Scientist: How does the starting nanobody sit on its target, TATA-box-binding protein from Dothideomycetidae?

Target: MRIREPKTTALIFASGKMVVTGAKSEDDVKLASRKYTRVLQKLGFNTKFTEFKTQNIVASCDIKFPVRLEGLANRHHMFSSYESELFPGLIYCMMKPKVVLLIFVSGKLVLTGAKVREELYQAFELIYPVLSDFRKT

Starting nanobody: QVQLQESGGGLVQAGGSLRLSCAVSGITSDDYWMYWYRQAPGKQRELVAIIYPSDITVYADSAKGRFTISRDNTKNTVYLQMDNLKPEDTAVYYCNAKLLSNRYWGQGTQVTVSS

Backbone model:
């Protein structure tokens, strides 16, 4: 399993609200938000940690086997887009949970669009049997 | 019931810009995917760009760096911003929405790029 950790970025508004982006997990967003709040308080800003909301969570993993993307796209055509001339992976738009998966022939996955970590785990649990059915041997 | 209406086509000089719009009615969710295709006279229809839920986008090589697909959910409208236009971009441009197993097509809008 290969996981990439993106940087977090804090956007601070005159209202005192803070938005943290680029985090891989809800815990990382909470930690970053508290860190930035403490820095602002030391500089004399009247701010407090009052709201925590994850906007977008991204995960990646490697299932360690190759996948037949054309077969997957044909079986799951309602949720799949495989336009190899435009993008080398299959884009799987899962409706429940509402998560977008980028699936590569190598078995590498990117999961995005989740609002909470549990949606990523649920999406992975749902997609894994589908990927196994289309394992390239 | 579901209707897609393209607008924004026209005649433009090479190097110019146009913004195409695809207004969607009859779909109230933002779960539909939007495709832009184009078809030049005597040629096969080709895919130009796609926007997915969560605003993930992909582009054909001929469009990368020059075209931008975007969505305004408040207007239920998808746009194709076309910059640095070339005569080879001359075609009828079609939007196509996909929701689950259903596909809906617009009527097309003509884009003509003069040299």
């Amino acid at each position: 399993m290969r996981i990439r950790e993106p940087k977090t970025t804090a956007l601070i508004f005159a209202s005192g609200k803070m938005v943290v982006t680029g985090a891989k997990s809800e815990d990382d967003v909470k930690l970053a938000s508290r860190k930035y709040t403490r820095v602002l308080q030391k500089l004399g800003f009247n701010t407090k940690f009052t709201e925590f909301k994850t906007q977008n969570i991204v995960a990646s993993c490697d299932i360690k086997f190759p996948v037949r993307l054309e077969g997957l796209a044909n079986r799951h055509h309602m949720f799949s887009s495989y336009e190899s001339e435009l993008f080398p992976g299959l884009i799987y738009c899962m409706m429940k949970p509402k998560v977008v998966l980028l699936i590569f022939v190598s078995g590498k996955l990117v999961l995005t669009g989740a609002k909470v970590r549990e949606e990523l785990y649920q999406a992975f649990e749902l997609i894994y049997p589908v990927l196994s059915d289309f394992r390239k041997t | 019931q579901v209707q897609l209406q393209e607008s924004g086509g026209g005649l433009v000089q090479a190097g110019g810009s146009l913004r195409l719009s695809c207004a969607v009615s009859g779909i109230t969710s933002d779960d539909y995917w939007m495709y832009w295709y184009r078809q030049a006279p005597g040629k096969q229809r080709e895919l130009v760009a796609i926007i997915y839920p969560s605003d993930i986008t992909v582009y054909a090589d001929s469009a990368k760096g020059r075209f931008t697909i975007s969505r305004d959910n408040t207007k239920n409208t998808v746009y194709l911003q076309m910059d640095n236009l070339k005569p080879e971009d001359t075609a009828v441009y079609y939007c196509n929405a996909k929701l689950l197993s259903n596909r809906y097509w617009g009527q097309g809008t003509q884009v003509t790029v003069s040299s």

Colleague: Every structure and outcome here is computed, not measured. Numbering is sequential along each chain. CDR1 reaches target Lys98 and the stretch around Ser81, CDR2 covers nonpolar target residues from Leu86 to Val100 with framework help, and CDR3 meets target His77 and Met78.

Scientist: What does Y52F/L100Y do? Binder Tyr52 hydrogen-bonds to target Ser81 and lies against Ile91 and Cys93; binder Leu100 touches target Met78.

Colleague: Predicted binding is greatly reduced, and no reliable pose emerges. Phenylalanine lacks the hydrogen-bonding hydroxyl, which may matter, but so may the bulkier Tyr100.

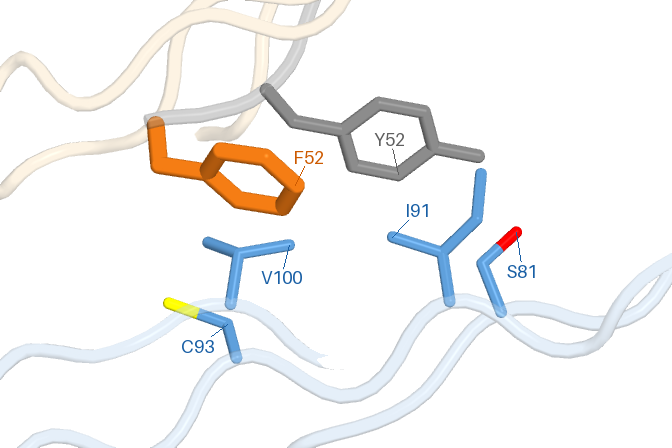
Y52F beside target Ser81, Ile91 and Cys93, with the old side chain gray, the new orange and the target blue. Only one of the repeated predictions is pictured each time, with dashes for its possible hydrogen bonds; the discussion ignores those that don't recur across predictions.

Scientist: And D31V/I50K? Binder Asp31 touches target Met95 and forms a salt bridge with target Lys98, while Ile50 meets target Leu86.

Colleague: It scores far below the start, without a dependable placement. Removing a charge pair and putting lysine beside leucine could both be costly.

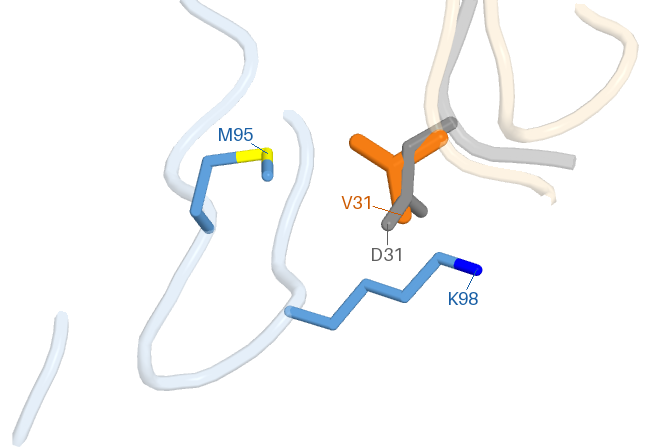
D31V, overlaid on the earlier pose, near target Met95 and Lys98.

Scientist: V58L/L100G changes the residues resting on target Leu86 and Phe87, and on Met78, respectively.

Colleague: It is predicted to weaken binding sharply, leaving the pose uncertain. Glycine offers Met78 no side chain and may loosen CDR3; Leu58 could also fit poorly.

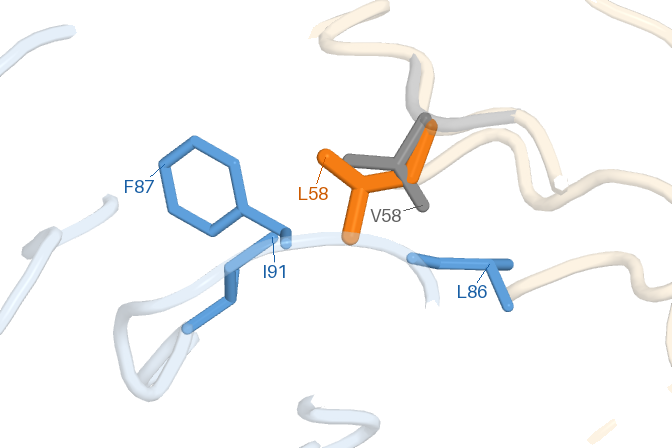
V58L, overlaid on the earlier pose, near target Leu86 and Phe87.

Scientist: What about D30S/I50L? Binder Asp30 also pairs with target Lys98, and Ile50 contacts target Leu86.

Colleague: This is a much poorer predicted binder, with no settled pose. Either the missing charge or the altered branching might be responsible.

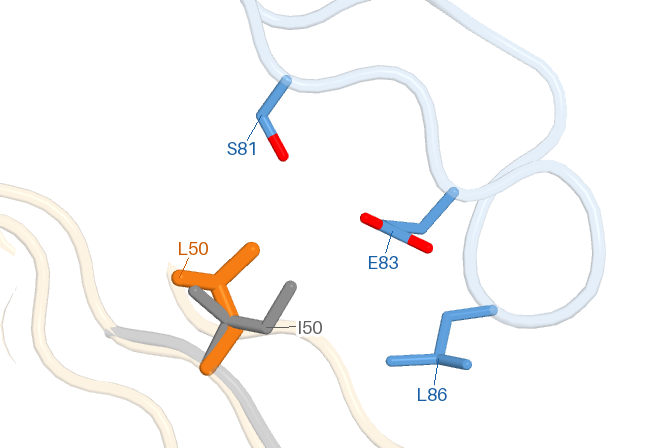
I50L, overlaid on the earlier pose, near target Glu83 and Leu86.

Scientist: S54L/S101A replaces two serines. Ser54 grazes target Val100 and Gly113; Ser101 brushes target His77 and Met78.

Colleague: Predicted binding is greatly improved, and this variant becomes the incumbent. Leu54 nestles against target Lys98, Val99, Val100 and Gly113, and Ala101 against target Met78. Nonpolar side chains probably cover these greasy patches better, though neither change can be credited alone.

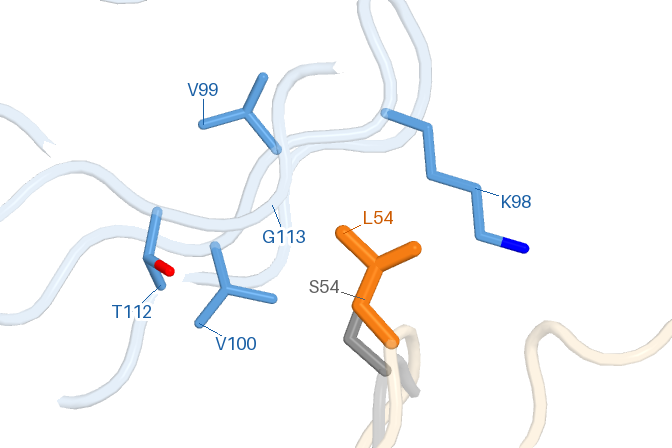
S54L with target Lys98, Val99, Val100 and Gly113.

Scientist: From there, what does L54I/D55W do? Leu54 has those contacts, while binder Asp55 has no lasting partner.

Colleague: It scores far below the incumbent. Ile54 keeps target Val100 and Gly113 and adds Thr112, but loses Lys98 and Val99. Trp55 finds no steady contact. Branching nearer the backbone may limit Ile54's reach, though the tryptophan could contribute.

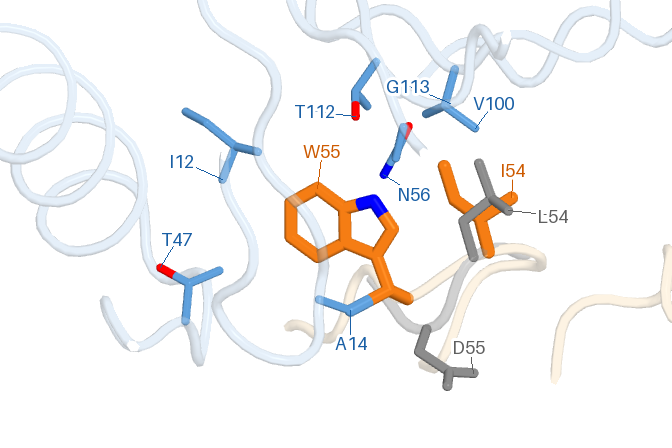
L54I/D55W near target Val100, Thr112 and Gly113, with the old binder overlaid on the new pose.

Scientist: And D55H/I56T? Of these two, only Ile56 steadily touches the target, at Val100.

Colleague: Predicted binding is essentially unchanged, so the incumbent stays. Thr56 still meets target Val100 and His55 remains unengaged, suggesting some latitude here.

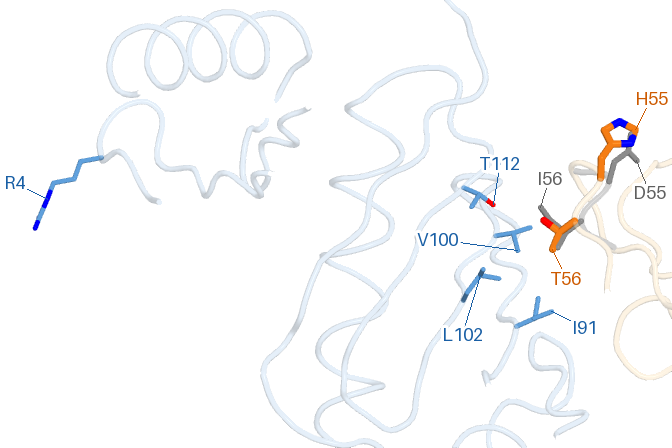
D55H/I56T near target Val100, Leu102 and Thr112.

Scientist: How about I50F/P53V? Ile50 sits on target Leu86, and Pro53 on target Cys93.

Colleague: The pair is predicted to destabilize the complex severely, and no trustworthy pose remains. The phenyl ring may crowd the interface, or losing proline may relax CDR2.

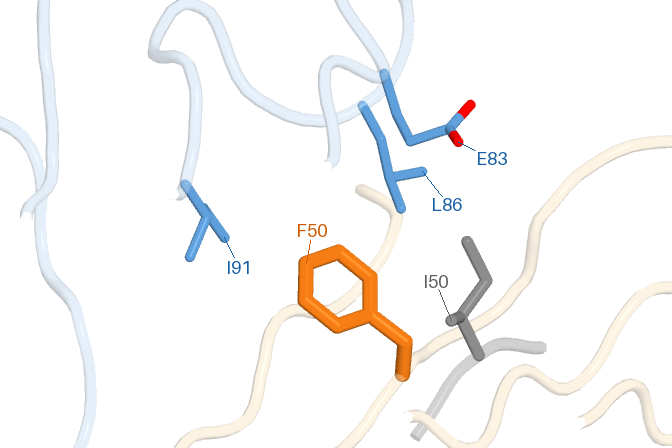
I50F near target Glu83, Leu86 and Ile91.

Scientist: P53I/L54V changes that proline on target Cys93 and the leucine spanning target Lys98 to Val100 and Gly113.

Colleague: It scores about level with the incumbent and is not kept. Val54 holds only target Val100 and Gly113, but Ile53 reaches target Cys93, Lys98 and Val100, and Ile56 gains target Thr112. The neighbors seem to compensate for the shorter valine, and proline appears dispensable.

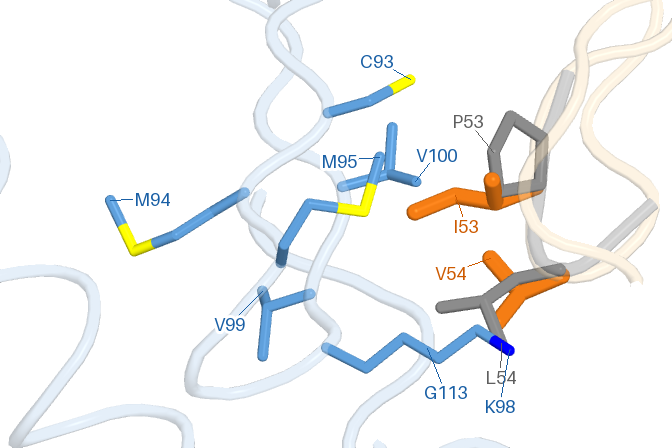
P53I/L54V with target Cys93, Lys98, Val100 and Gly113.

Scientist: What of V58I/L100K? Val58 touches target Leu86 and Phe87; Leu100 now covers target Met78 and Phe79.

Colleague: Predicted binding is sharply reduced. Ile58 keeps its partners, but Lys100 trades target Phe79 for Met95, and binder Lys98 loses its hydrogen bond to the target Met78 backbone. A charge may suit this nonpolar patch poorly, though Ile58's extra bulk could also count.

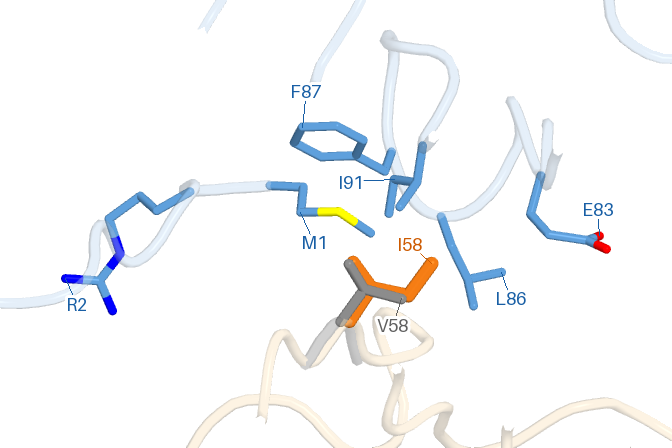
V58I near target Leu86, Phe87 and Ile91.

Scientist: And Y52H/L100G? That changes the tyrosine bonded to target Ser81 and the leucine on target Met78 and Phe79.

Colleague: It is a far poorer predicted binder and cannot be placed reliably. Histidine may fall short of Ser81, while glycine gives up leucine's packing.

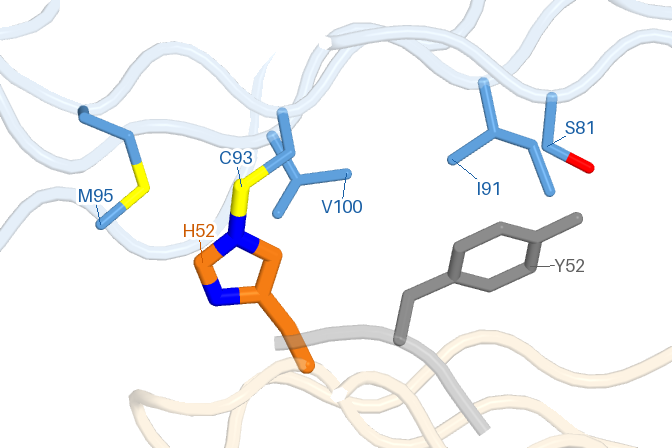
Y52H near target Ser81, Ile91 and Cys93.

Scientist: What about W33Y/K98A? Trp33 lies across target Phe79, Ser80, Ser81 and Cys93; binder Lys98 hydrogen-bonds to the backbone of target His77 and Met78.

Colleague: It is predicted to weaken binding greatly, with the pose unresolved. Alanine cannot make lysine's side-chain hydrogen bonds, a plausible cause, but the changes are not separated.

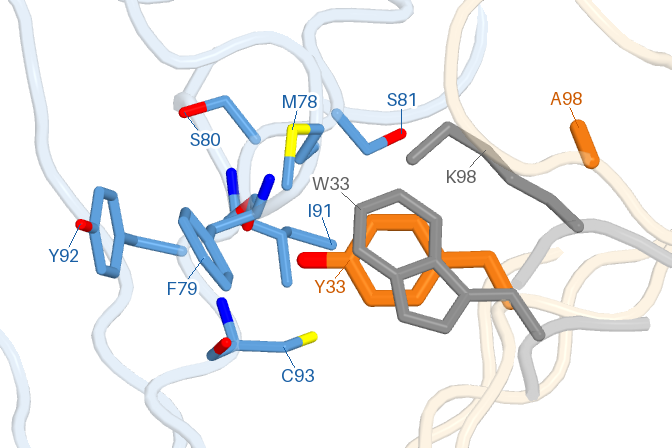
W33Y/K98A, overlaid on the earlier pose, near target Met78, Phe79, Ser81 and Cys93.

Scientist: D31Y/L100Y replaces the aspartate on target Met95 and Lys98, and the leucine on target Met78 and Phe79.

Colleague: It scores below the incumbent. Tyr31 keeps both neighbors and hydrogen-bonds to the backbone of target Cys93 and Met94; Tyr100 adds target Met95. These gains may not repay the lost salt bridge.

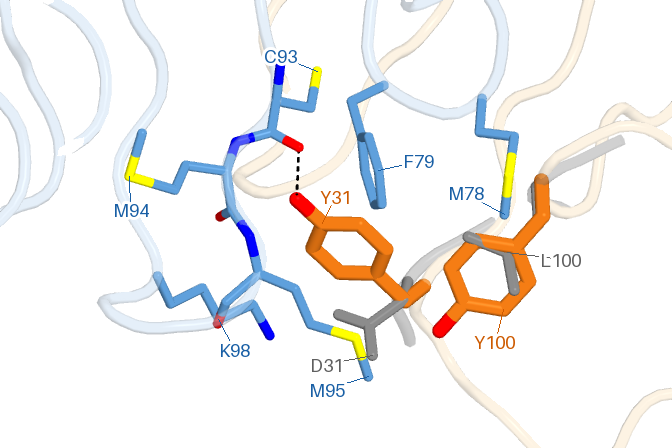
D31Y/L100Y with target Met78, Phe79, Cys93, Met94, Met95 and Lys98.

Scientist: And P53Y/Y59I? Pro53 contacts target Cys93, while Tyr59 only skims target Leu86.

Colleague: Predicted binding is reduced. Tyr53 hydrogen-bonds to the backbone of target Cys93 and Met94 and reaches target Met95, Lys98 and Val100; Ile59 stays marginal. The pose shifts, and binder Lys98 loses its bond to target Met78, so the large ring may displace the nanobody.

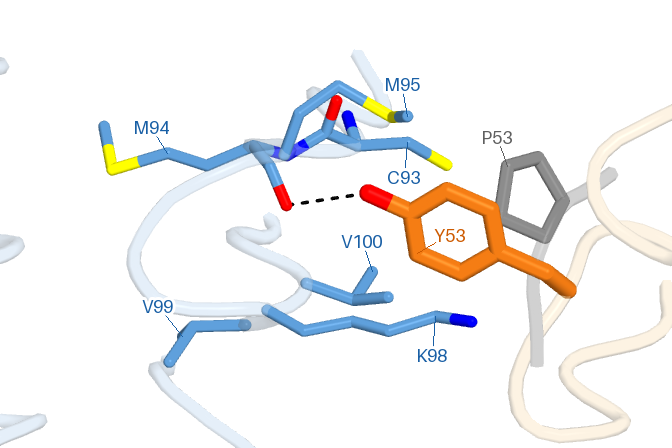
P53Y with target Cys93, Met94, Met95, Lys98 and Val100.

Scientist: What does W33Q/I56V do? Trp33 spans target Phe79 to Ser81 and Cys93, and Ile56 touches target Val100.

Colleague: It is predicted to strengthen binding and becomes the incumbent. Gln33 keeps only target Cys93, and Val56 retains target Val100. Binder Tyr35 now hydrogen-bonds to target Ser81, Ile50 reaches target Glu83, and binder Lys98 bonds to the backbone of target Ser80 instead of Met78. A slimmer residue at 33 may let its neighbors engage, provided binder Lys98 is present, though Val56 could share the credit.

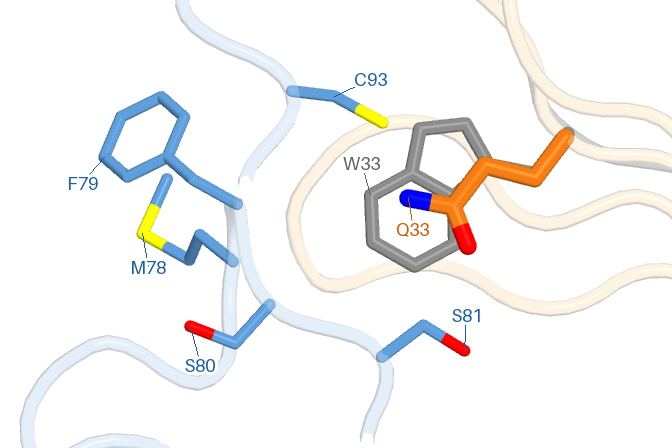
W33Q near target Phe79, Ser80, Ser81 and Cys93.

Scientist: Which design is best overall?

Colleague: The one carrying W33Q/S54L/I56V/S101A, a far better predicted binder than the start, with a confidently modelled interface: QVQLQESGGGLVQAGGSLRLSCAVSGITSDDYQMYWYRQAPGKQRELVAIIYPLDVTVYADSAKGRFTISRDNTKNTVYLQMDNLKPEDTAVYYCNAKLLANRYWGQGTQVTVSS

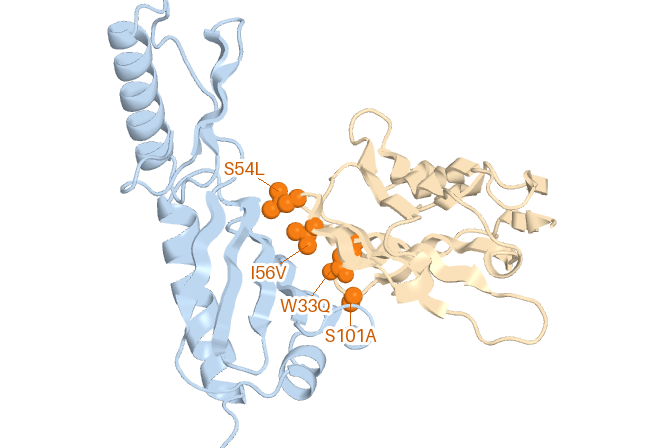
The final complex, with the target pale blue, the binder pale orange and changed side chains as orange spheres.

Scientist: So what does this target want from a binder?

Colleague: The predictions favor aliphatic packing: binder Ile50 and Val58, with framework Leu47 and Ala60, around target Leu86; Leu54 over target Val100; and Leu100 on target Met78 and Phe79, next to a small binder Ala101. They also favor polar anchors: Asp30 and Asp31 facing target Lys98, Tyr35 and Tyr52 bonding to target Ser81, and binder Lys98 holding the target backbone. Glutamine suits binder position 33, and 55 and 56 allow some variation.

They disfavor variants that remove those anchors, put lysine on the nonpolar patches, shrink Leu100 to glycine or add rings at binder positions 50 or 53, although paired changes leave individual blame uncertain. More contacts alone do not ensure better predicted binding.